# An antibody Fv against a Cytophagales anti-sigma factor antagonist

The starting design was an antibody Fv that lay across a largely helical face of an anti-sigma factor antagonist from Cytophagales.

Target sequence: MVEISTKEEADYCLIEVNGEVDASSSIELDDAIKAALEKKLNLLIDLQKLDYISSAGLGVFISYLEEFKENERKMILFGLQPKVREVFEILGLQHIIKMVDTKSEGIDAV

Starting design: VH: EVQLVESGGGLVQPGGSLRLSCAASGFTSRDATFHWVRQSPGKGLEWVARIILHNGITRYADSVKGRFTISADTSKNTAYLQMNSLRAEDTAIYYCSRSEYGGFDILDYWGQGTLVTVSS VL: DIQMTQSPILLSASVGDRVTITCRASQDISIFLAWYQQRTNGSPRLLIYSASNLQSGVPSRFSGSRSGTDFTLTISSLQPEDEADYYCQQGLVGPYTFGAGTKVEIK

This is the structural model for those sequences.
């Protein structure tokens, strides 16, 4: 079960993810990121309440890397809990996805 | 059982056009990314294009950008490759393949291939 | 584009031999590398995904490993049916490039 909320700010879109992103709920994440990209805003994704992510959820982030780059917009993740961060790091995703610790750091990187 | 069947290959003149089809069964369209991969003796396997069915995002090899268009009809569980401005170097066996939704782009099922020959 | 440098181009070995094929990525691709087998007149077949995971239905004599950007496919005891071309492919960022291939022959 996942709750995804989106807030549009002046210079960026904020997506908050609460719960678990699995094969079925990754569709909701995909739809939220697509909507942000269509608005041509930089994107911050708040993962402080993300408890679990499947390979399908990770693949959603990966599929948008080139799309944001081509639109000259940034997609920045922040607030990964240690257990979920370990999943990203085992797969080496910290080298291809921009990840920071705090929202403040994410806003500065926009 | 996942099955992929390509069709539409044939002989075409340089500058001509051809449309390939890949009919799929054994999975739903929202579960897949379709790929085209081609193989010629001079180049081995060459990835050509893919489309993620859920979000419609496409990618192309540089060698075919602007000339080839990948698309899908989810109601028919079929992907297509529209090939325009064909050149001799496009001569190859074209395979359809798929990967699971979720972005790892691992080609777990492959069709039998369809031959495209570009020659005067 | 990420280039995949595959070696050797041609490998001749006897039944029962340990066979090793290597693939090097021109930049970091994490674990997103797959190995494919293609027998004469056949379509490619997935052997290994995510660098080291054996695809269902593939014999356990096949294995894959990763060290940084260097990837290895190993056949622990070569069988006659393993005579084929082998390709690596990176699956991280398009274009999803293949190595040039390795032909494995039984001598």
């Amino acid at each position: 079960m996942v709750e995804i909320s989106t807030k549009e700010e002046a210079d960026y879109c904020l997506i908050e993810v609460n719960g678990e992103v699995d094969a079925s709920s990754s569709i909701e994440l995909d739809d939220a990121i697509k909507a942000a990209l269509e608005k041509k805003l930089n994107l911050l994704i708040d993962l402080q309440k993300l408890d679990y992510i499947s390979s399908a959820g990770l693949g959603v982030f990966i599929s948008y890397l080139e799309e944001f780059k081509e639109n000259e917009r940034k997609m920045i993740l922040f607030g990964l809990q240690p257990k979920v961060r370990e999943v990203f790091e085992i797969l080496g995703l910290q080298h291809i996805i921009k990840m920071v610790d705090t929202k403040s750091e994410g806003i500065d990187a926009v | 059982e996942v099955q992929l069947v390509e069709s539409g290959g044939g002989l075409v003149q340089p500058g001509g056009s051809l449309r390939l089809s890949c009919a799929a069964s054994g999975f739903t369209s929202r579960d897949a990314t379709f790929h085209w991969v081609r193989q010629s003796p001079g180049k081995g396997l060459e990835w050509v294009a893919r489309i993620i069915l859920h979000n419609g995002i496409t990618r192309y090899a540089d060698s075919v950008k602007g000339r080839f268009t990948i698309s899908a009809d989810t109601s028919k569980n079929t992907a297509y490759l529209q090939m325009n401005s064909l050149r001799a170097e496009d001569t190859a066996i074209y395979y359809c393949s798929r990967s699971e939704y979720g972005g790892f782009d691992i080609l777990d099922y492959w069709g039998q291939g369809t031959l495209v020959t570009v020659s005067s | 584009d990420i280039q995949m440098t595959q070696s050797p181009i041609l490998l001749s070995a006897s039944v029962g031999d340990r066979v090793t094929i290597t693939c090097r990525a021109s930049q970091d691709i994490s674990i997103f590398l797959a190995w494919y087998q293609q027998r004469t007149n056949g379509s490619p077949r997935l052997l290994i995904y995510s660098a080291s995971n054996l695809q269902s239905g593939v014999p356990s004599r096949f294995s894959g490993s990763r060290s940084g950007t260097d990837f290895t496919l190993t056949i622990s005891s070569l069988q006659p049916e393993d005579e084929a071309d082998y390709y690596c492919q990176q699956g991280l960022v398009g274009p999803y490039t293949f190595g040039a291939g390795t032909k494995v022959e039984i001598k």

All structures and binding outcomes here are computational predictions, and none was measured. H: and L: mark the antibody's heavy and light chains, each numbered sequentially; residues without a prefix belong to the target.

On the heavy side, H:H54, H:N55 and H:Y101 gathered around D30, H:I57 lay against Y64 and E67, and H:R59 formed salt bridges with E66, E67 and E70. H:F104 rested on S55 and I62, while the light chain covered hydrophobic L91, L93 and I96 and reached E66. Each trial was compared with the parent, the best design up to that point.

## The CDR-H3 and CDR-L1 contacts

The first trial, H:Y101->M, was disfavored by the calculation. The CDR-H3 tyrosine had packed against I27 and D30 and hydrogen-bonded to D30, whereas methionine only grazed S26, D30 and V60. A flexible chain with no hydroxyl probably could not replace that combination of flat surface and hydrogen-bond donor.

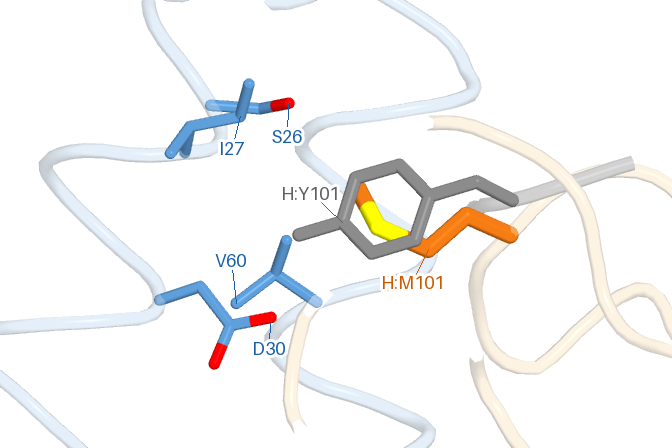
H:Y101->M near S26, I27, D30 and V60, with the old side chain gray, the new one orange and target residues blue. In every panel, a dashed line is a polar contact in that particular model; a bond that most other predictions lack is treated as absent in the text.

Pairing H:F104->L with L:F32->W was predicted to be damaging. Leucine lost the phenylalanine's hold on S55 and I62, and the tryptophan in CDR-L1 lay against L91 instead of L93. Either the shorter reach of one or the bulk of the other could have been responsible.

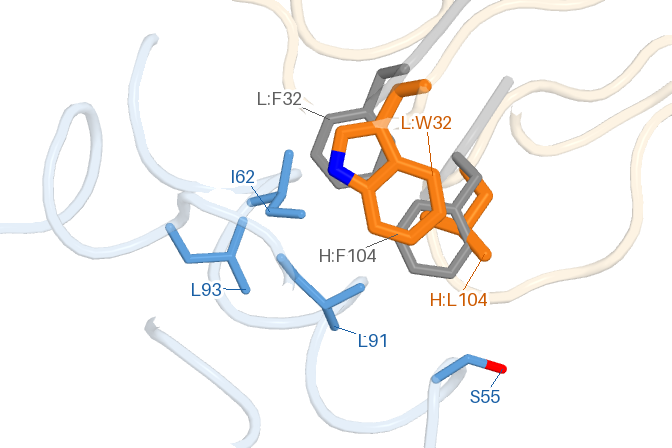
H:F104->L and L:F32->W with S55, I62, L91 and L93.

L:S30->G was predicted to be tolerated, with no clear change, and the parent stayed. Serine's hydrogen bond to the L91 backbone gave way to faint contact with L91 and I96, while H:Y101 picked up V60 and L:F32 picked up I62. The bond seemed dispensable, or was offset by that packing.

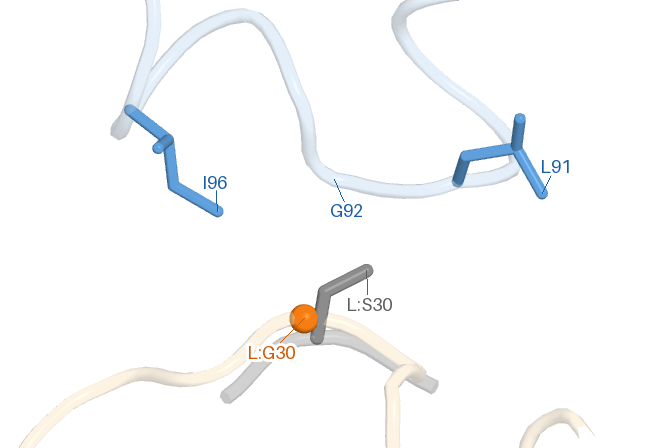
L:S30->G beside L91, G92 and I96.

## The light chain around E66, I96 and L91

The calculation favored L:V93->F, which became the parent. Valine at this CDR-L3 position had packed only on E66; the ring reached L65 as well, plausibly burying more nonpolar surface. Elsewhere, H:N55 gained packing on K34 and L:F32 on I62, although H:R59 stopped packing on E66.

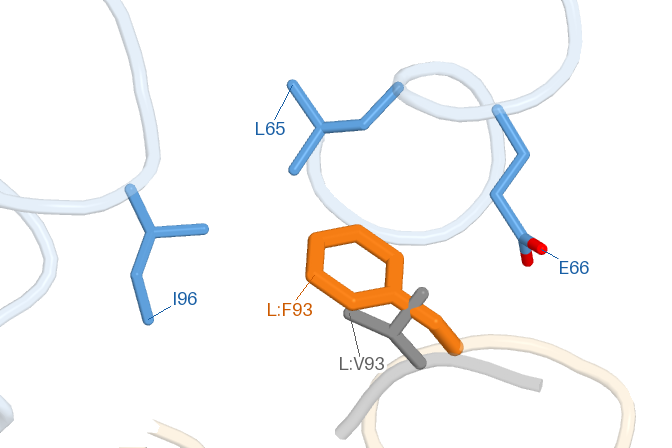
L:V93->F with L65, E66 and I96.

Together, L:S30->A and L:G94->T were predicted to be strongly advantageous, and both were carried forward. Alanine traded the bond to L91 for packing on the loop residue G92. Threonine kept glycine's backbone hydrogen bond to E66 and added one from its side chain, and H:R59 packed on E66 again. A hydroxyl suits a carboxylate well, but neither edit was tested alone, so the credit could not be divided.

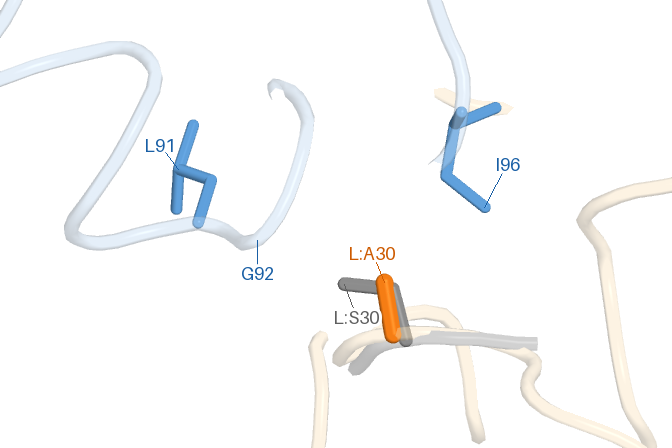
L:S30->A near L91, G92 and I96.

L:T94->S left the prediction essentially unchanged and was not adopted. Serine preserved both hydrogen bonds to E66, suggesting that threonine's methyl group mattered little. The salt bridge from H:R59 to E66 disappeared without an evident net cost.

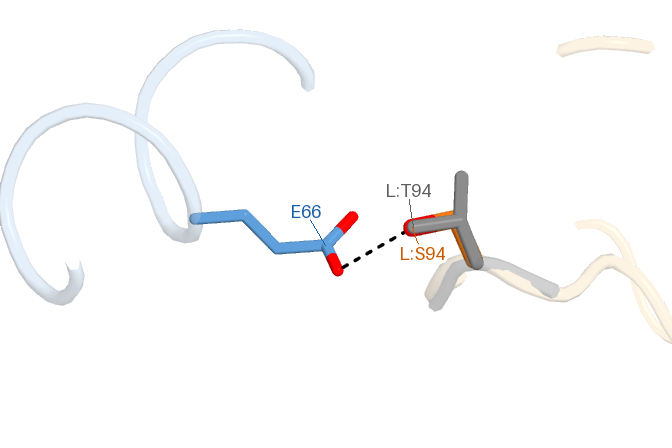
L:T94->S beside E66.

L:L92->F was strongly disfavored by the calculation. Both side chains packed on I96, and the only contact lost was between H:F104 and G59. The ring may have crowded the neighboring loops, but the contacts did not explain so large a penalty.

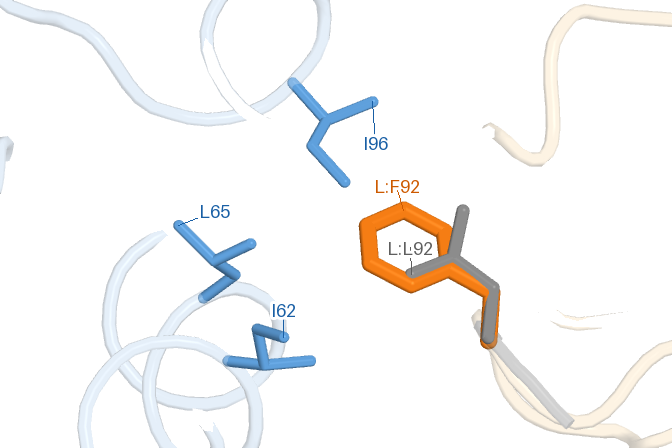
L:L92->F among I62, L65 and I96.

Combining L:I31->G with L:F32->P was predicted to be severely damaging. Glycine kept only a trace of isoleucine's packing on L91, and proline lost the ring's contacts with I62 and L93. Although L:L92 gained I62, H:F104 let go of L58 and G59, and L:A30 of G92. Stripping two hydrophobic side chains probably uncovered this patch, and the new residues may also have reshaped CDR-L1.

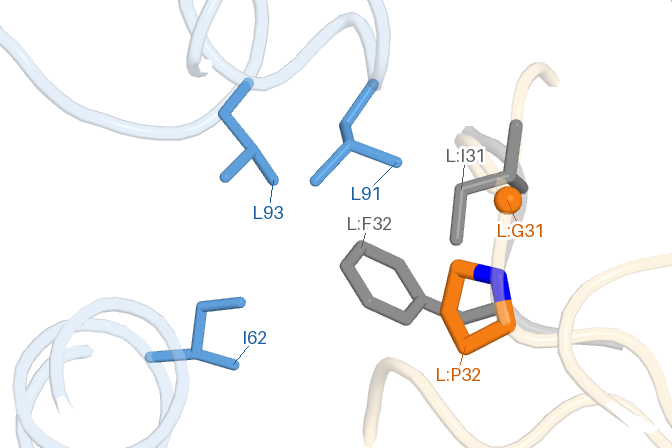
L:I31->G and L:F32->P with I62, L91 and L93.

## The central helix and the acidic patches

The calculation disfavored H:G102->D with L:T94->S. Glycine had by now only skimmed S55, A56 and G59, whereas aspartate packed on A56. Serine again kept both bonds to E66, and H:R59 again lost its bridge to that residue. Since the serine alone had been tolerated, aspartate was the likelier cause, perhaps because it put a charge against an uncharged surface.

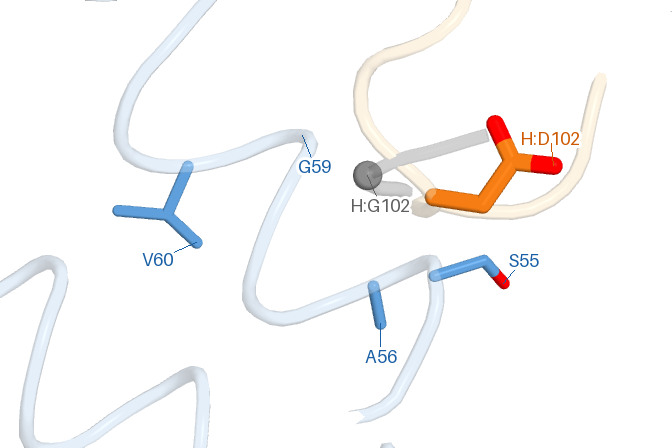
H:G102->D near S55, A56, G59 and V60.

H:R59->G together with L:F93->I was predicted to do heavy damage. Neither replacement held a lasting contact with the target. The design lost CDR-H2's salt bridges to E66, E67 and E70 along with the ring's packing on L65 and E66, so charge pairing and surface burial probably both suffered, in unknown proportions.

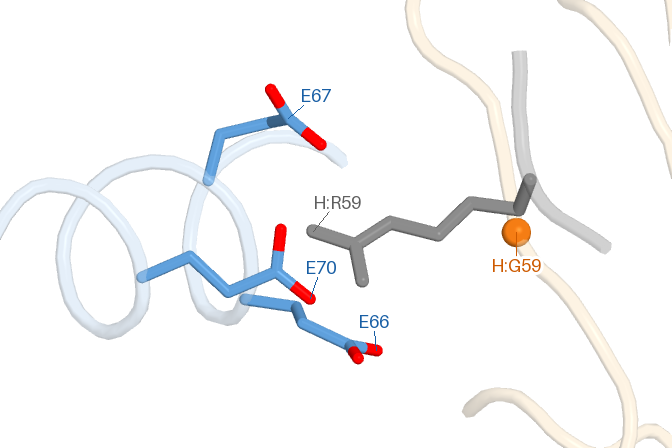
H:R59->G facing E66, E67 and E70.

H:Y101->V with L:L92->A was also strongly disfavored. Valine abandoned I27 and D30 and merely brushed A56, while alanine left I96 and scarcely reached I62. L:D28 gained packing on H95, but H:R59 lost its packing and salt bridge with E66, and H:F104 lost L58. Shortening two side chains likely loosened both sides of the interface.

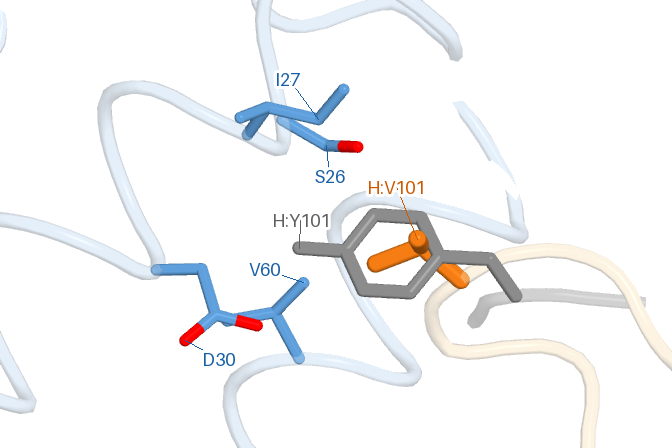
H:Y101->V with S26, I27, D30 and V60.

L:F93->H was predicted to be damaging. Histidine lost L65 and made only glancing contact with E66, and the bridge from H:R59 to E66 went too. A smaller, more polar ring apparently could not stand in for phenylalanine against the leucine.

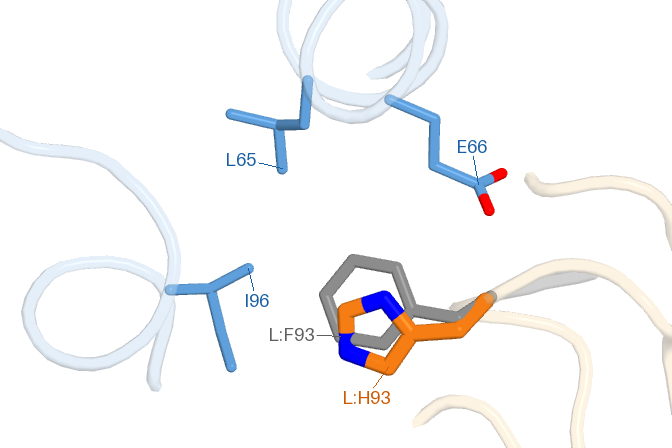
L:F93->H near L65, E66 and I96.

The calculation came down heavily against H:N55->D combined with H:F104->D. In CDR-H2, aspartate retained asparagine's contacts with K34 and its hydrogen bond to Y64, but the bond to D30 gave way to two negative charges close together. In CDR-H3, all packing on S55, L58, G59 and I62 vanished, and H:R59 also lost its bridge to E66. Repulsion and lost hydrophobic cover were both plausible causes.

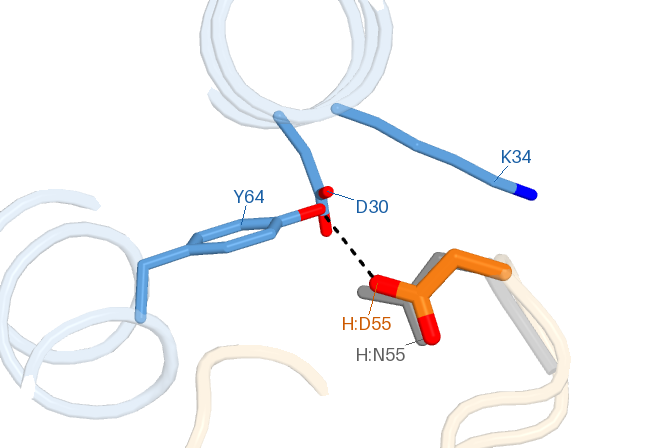
H:N55->D with D30, K34 and Y64.

## The surfaces near L91 and A56

L:I31->V with L:G91->T was predicted to be advantageous, and the pair entered the parent. Valine packed on the target's L91 as isoleucine had, and neither glycine nor threonine at L:91 made a persistent target contact. Threonine might have steadied CDR-L3, but the contacts neither explained the gain nor showed which edit supplied it.

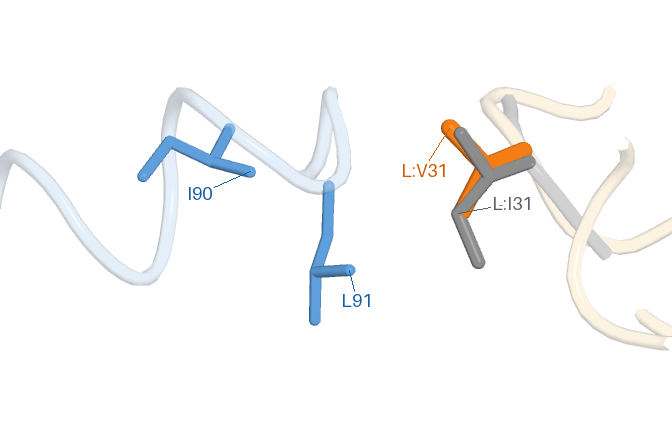
L:I31->V beside I90 and L91.

H:G102->A was predicted to be tolerated, with no clear gain, so the parent was retained. Alanine turned glycine's faint contacts into packing on A56 and G59. There seemed to be room for a methyl group here, though little reward for it.

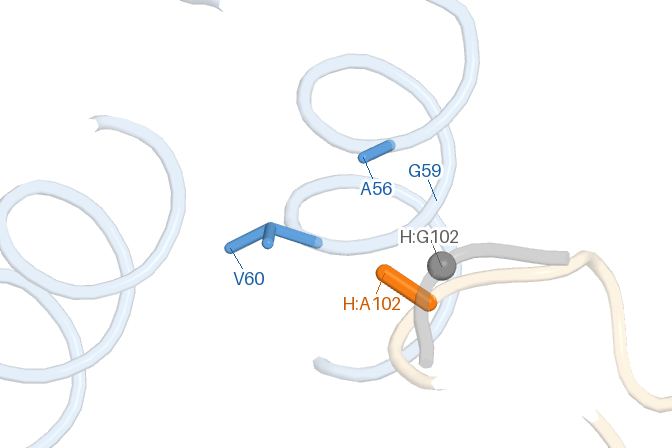
H:G102->A with A56, G59 and V60.

## The resulting interface

The best design overall carried L:S30->A, L:I31->V, L:G91->T, L:V93->F and L:G94->T, with the heavy chain unchanged. The calculation strongly favored it over the start, and its interface was predicted with confidence.

Final design: VH: EVQLVESGGGLVQPGGSLRLSCAASGFTSRDATFHWVRQSPGKGLEWVARIILHNGITRYADSVKGRFTISADTSKNTAYLQMNSLRAEDTAIYYCSRSEYGGFDILDYWGQGTLVTVSS VL: DIQMTQSPILLSASVGDRVTITCRASQDIAVFLAWYQQRTNGSPRLLIYSASNLQSGVPSRFSGSRSGTDFTLTISSLQPEDEADYYCQQTLFTPYTFGAGTKVEIK

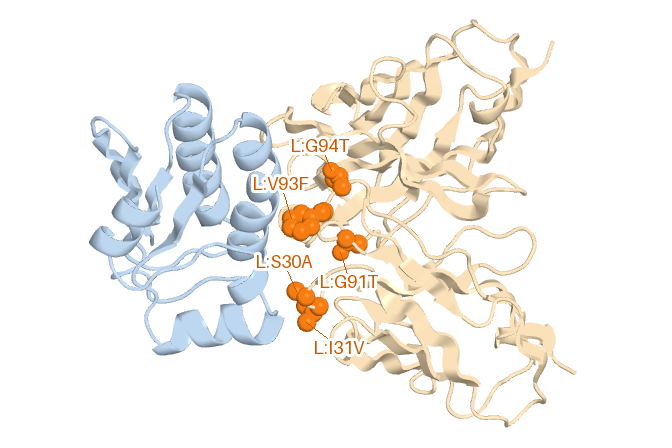
The whole final complex, with the target pale blue, the binder pale orange and side chains that differ from the start as orange spheres.

## What this target wants

The predictions favored hydrophobic cover across the middle of the site: phenylalanine at H:104 over S55, L58, G59 and I62, at L:32 over I62 and L93, and at L:93 over L65 and E66. Leucine at L:92 suited I96, and a branched aliphatic residue at L:31 suited L91. Small residues fitted L:30 and H:102.

At the acidic patches, the favored designs offered hydrogen-bond donors and positive charge: H:Y101 and H:N55 to D30, H:H54 to D31, threonine or serine at L:94 to E66, and H:R59 to E67 and E70.

The predictions argued against phenylalanine at L:92, histidine at L:93 and methionine at H:101. With less certainty, because those edits came in pairs, they also discouraged trimming the main packing residues, removing H:R59, or placing aspartate beside D30 or against the uncharged stretch from S55 to I62.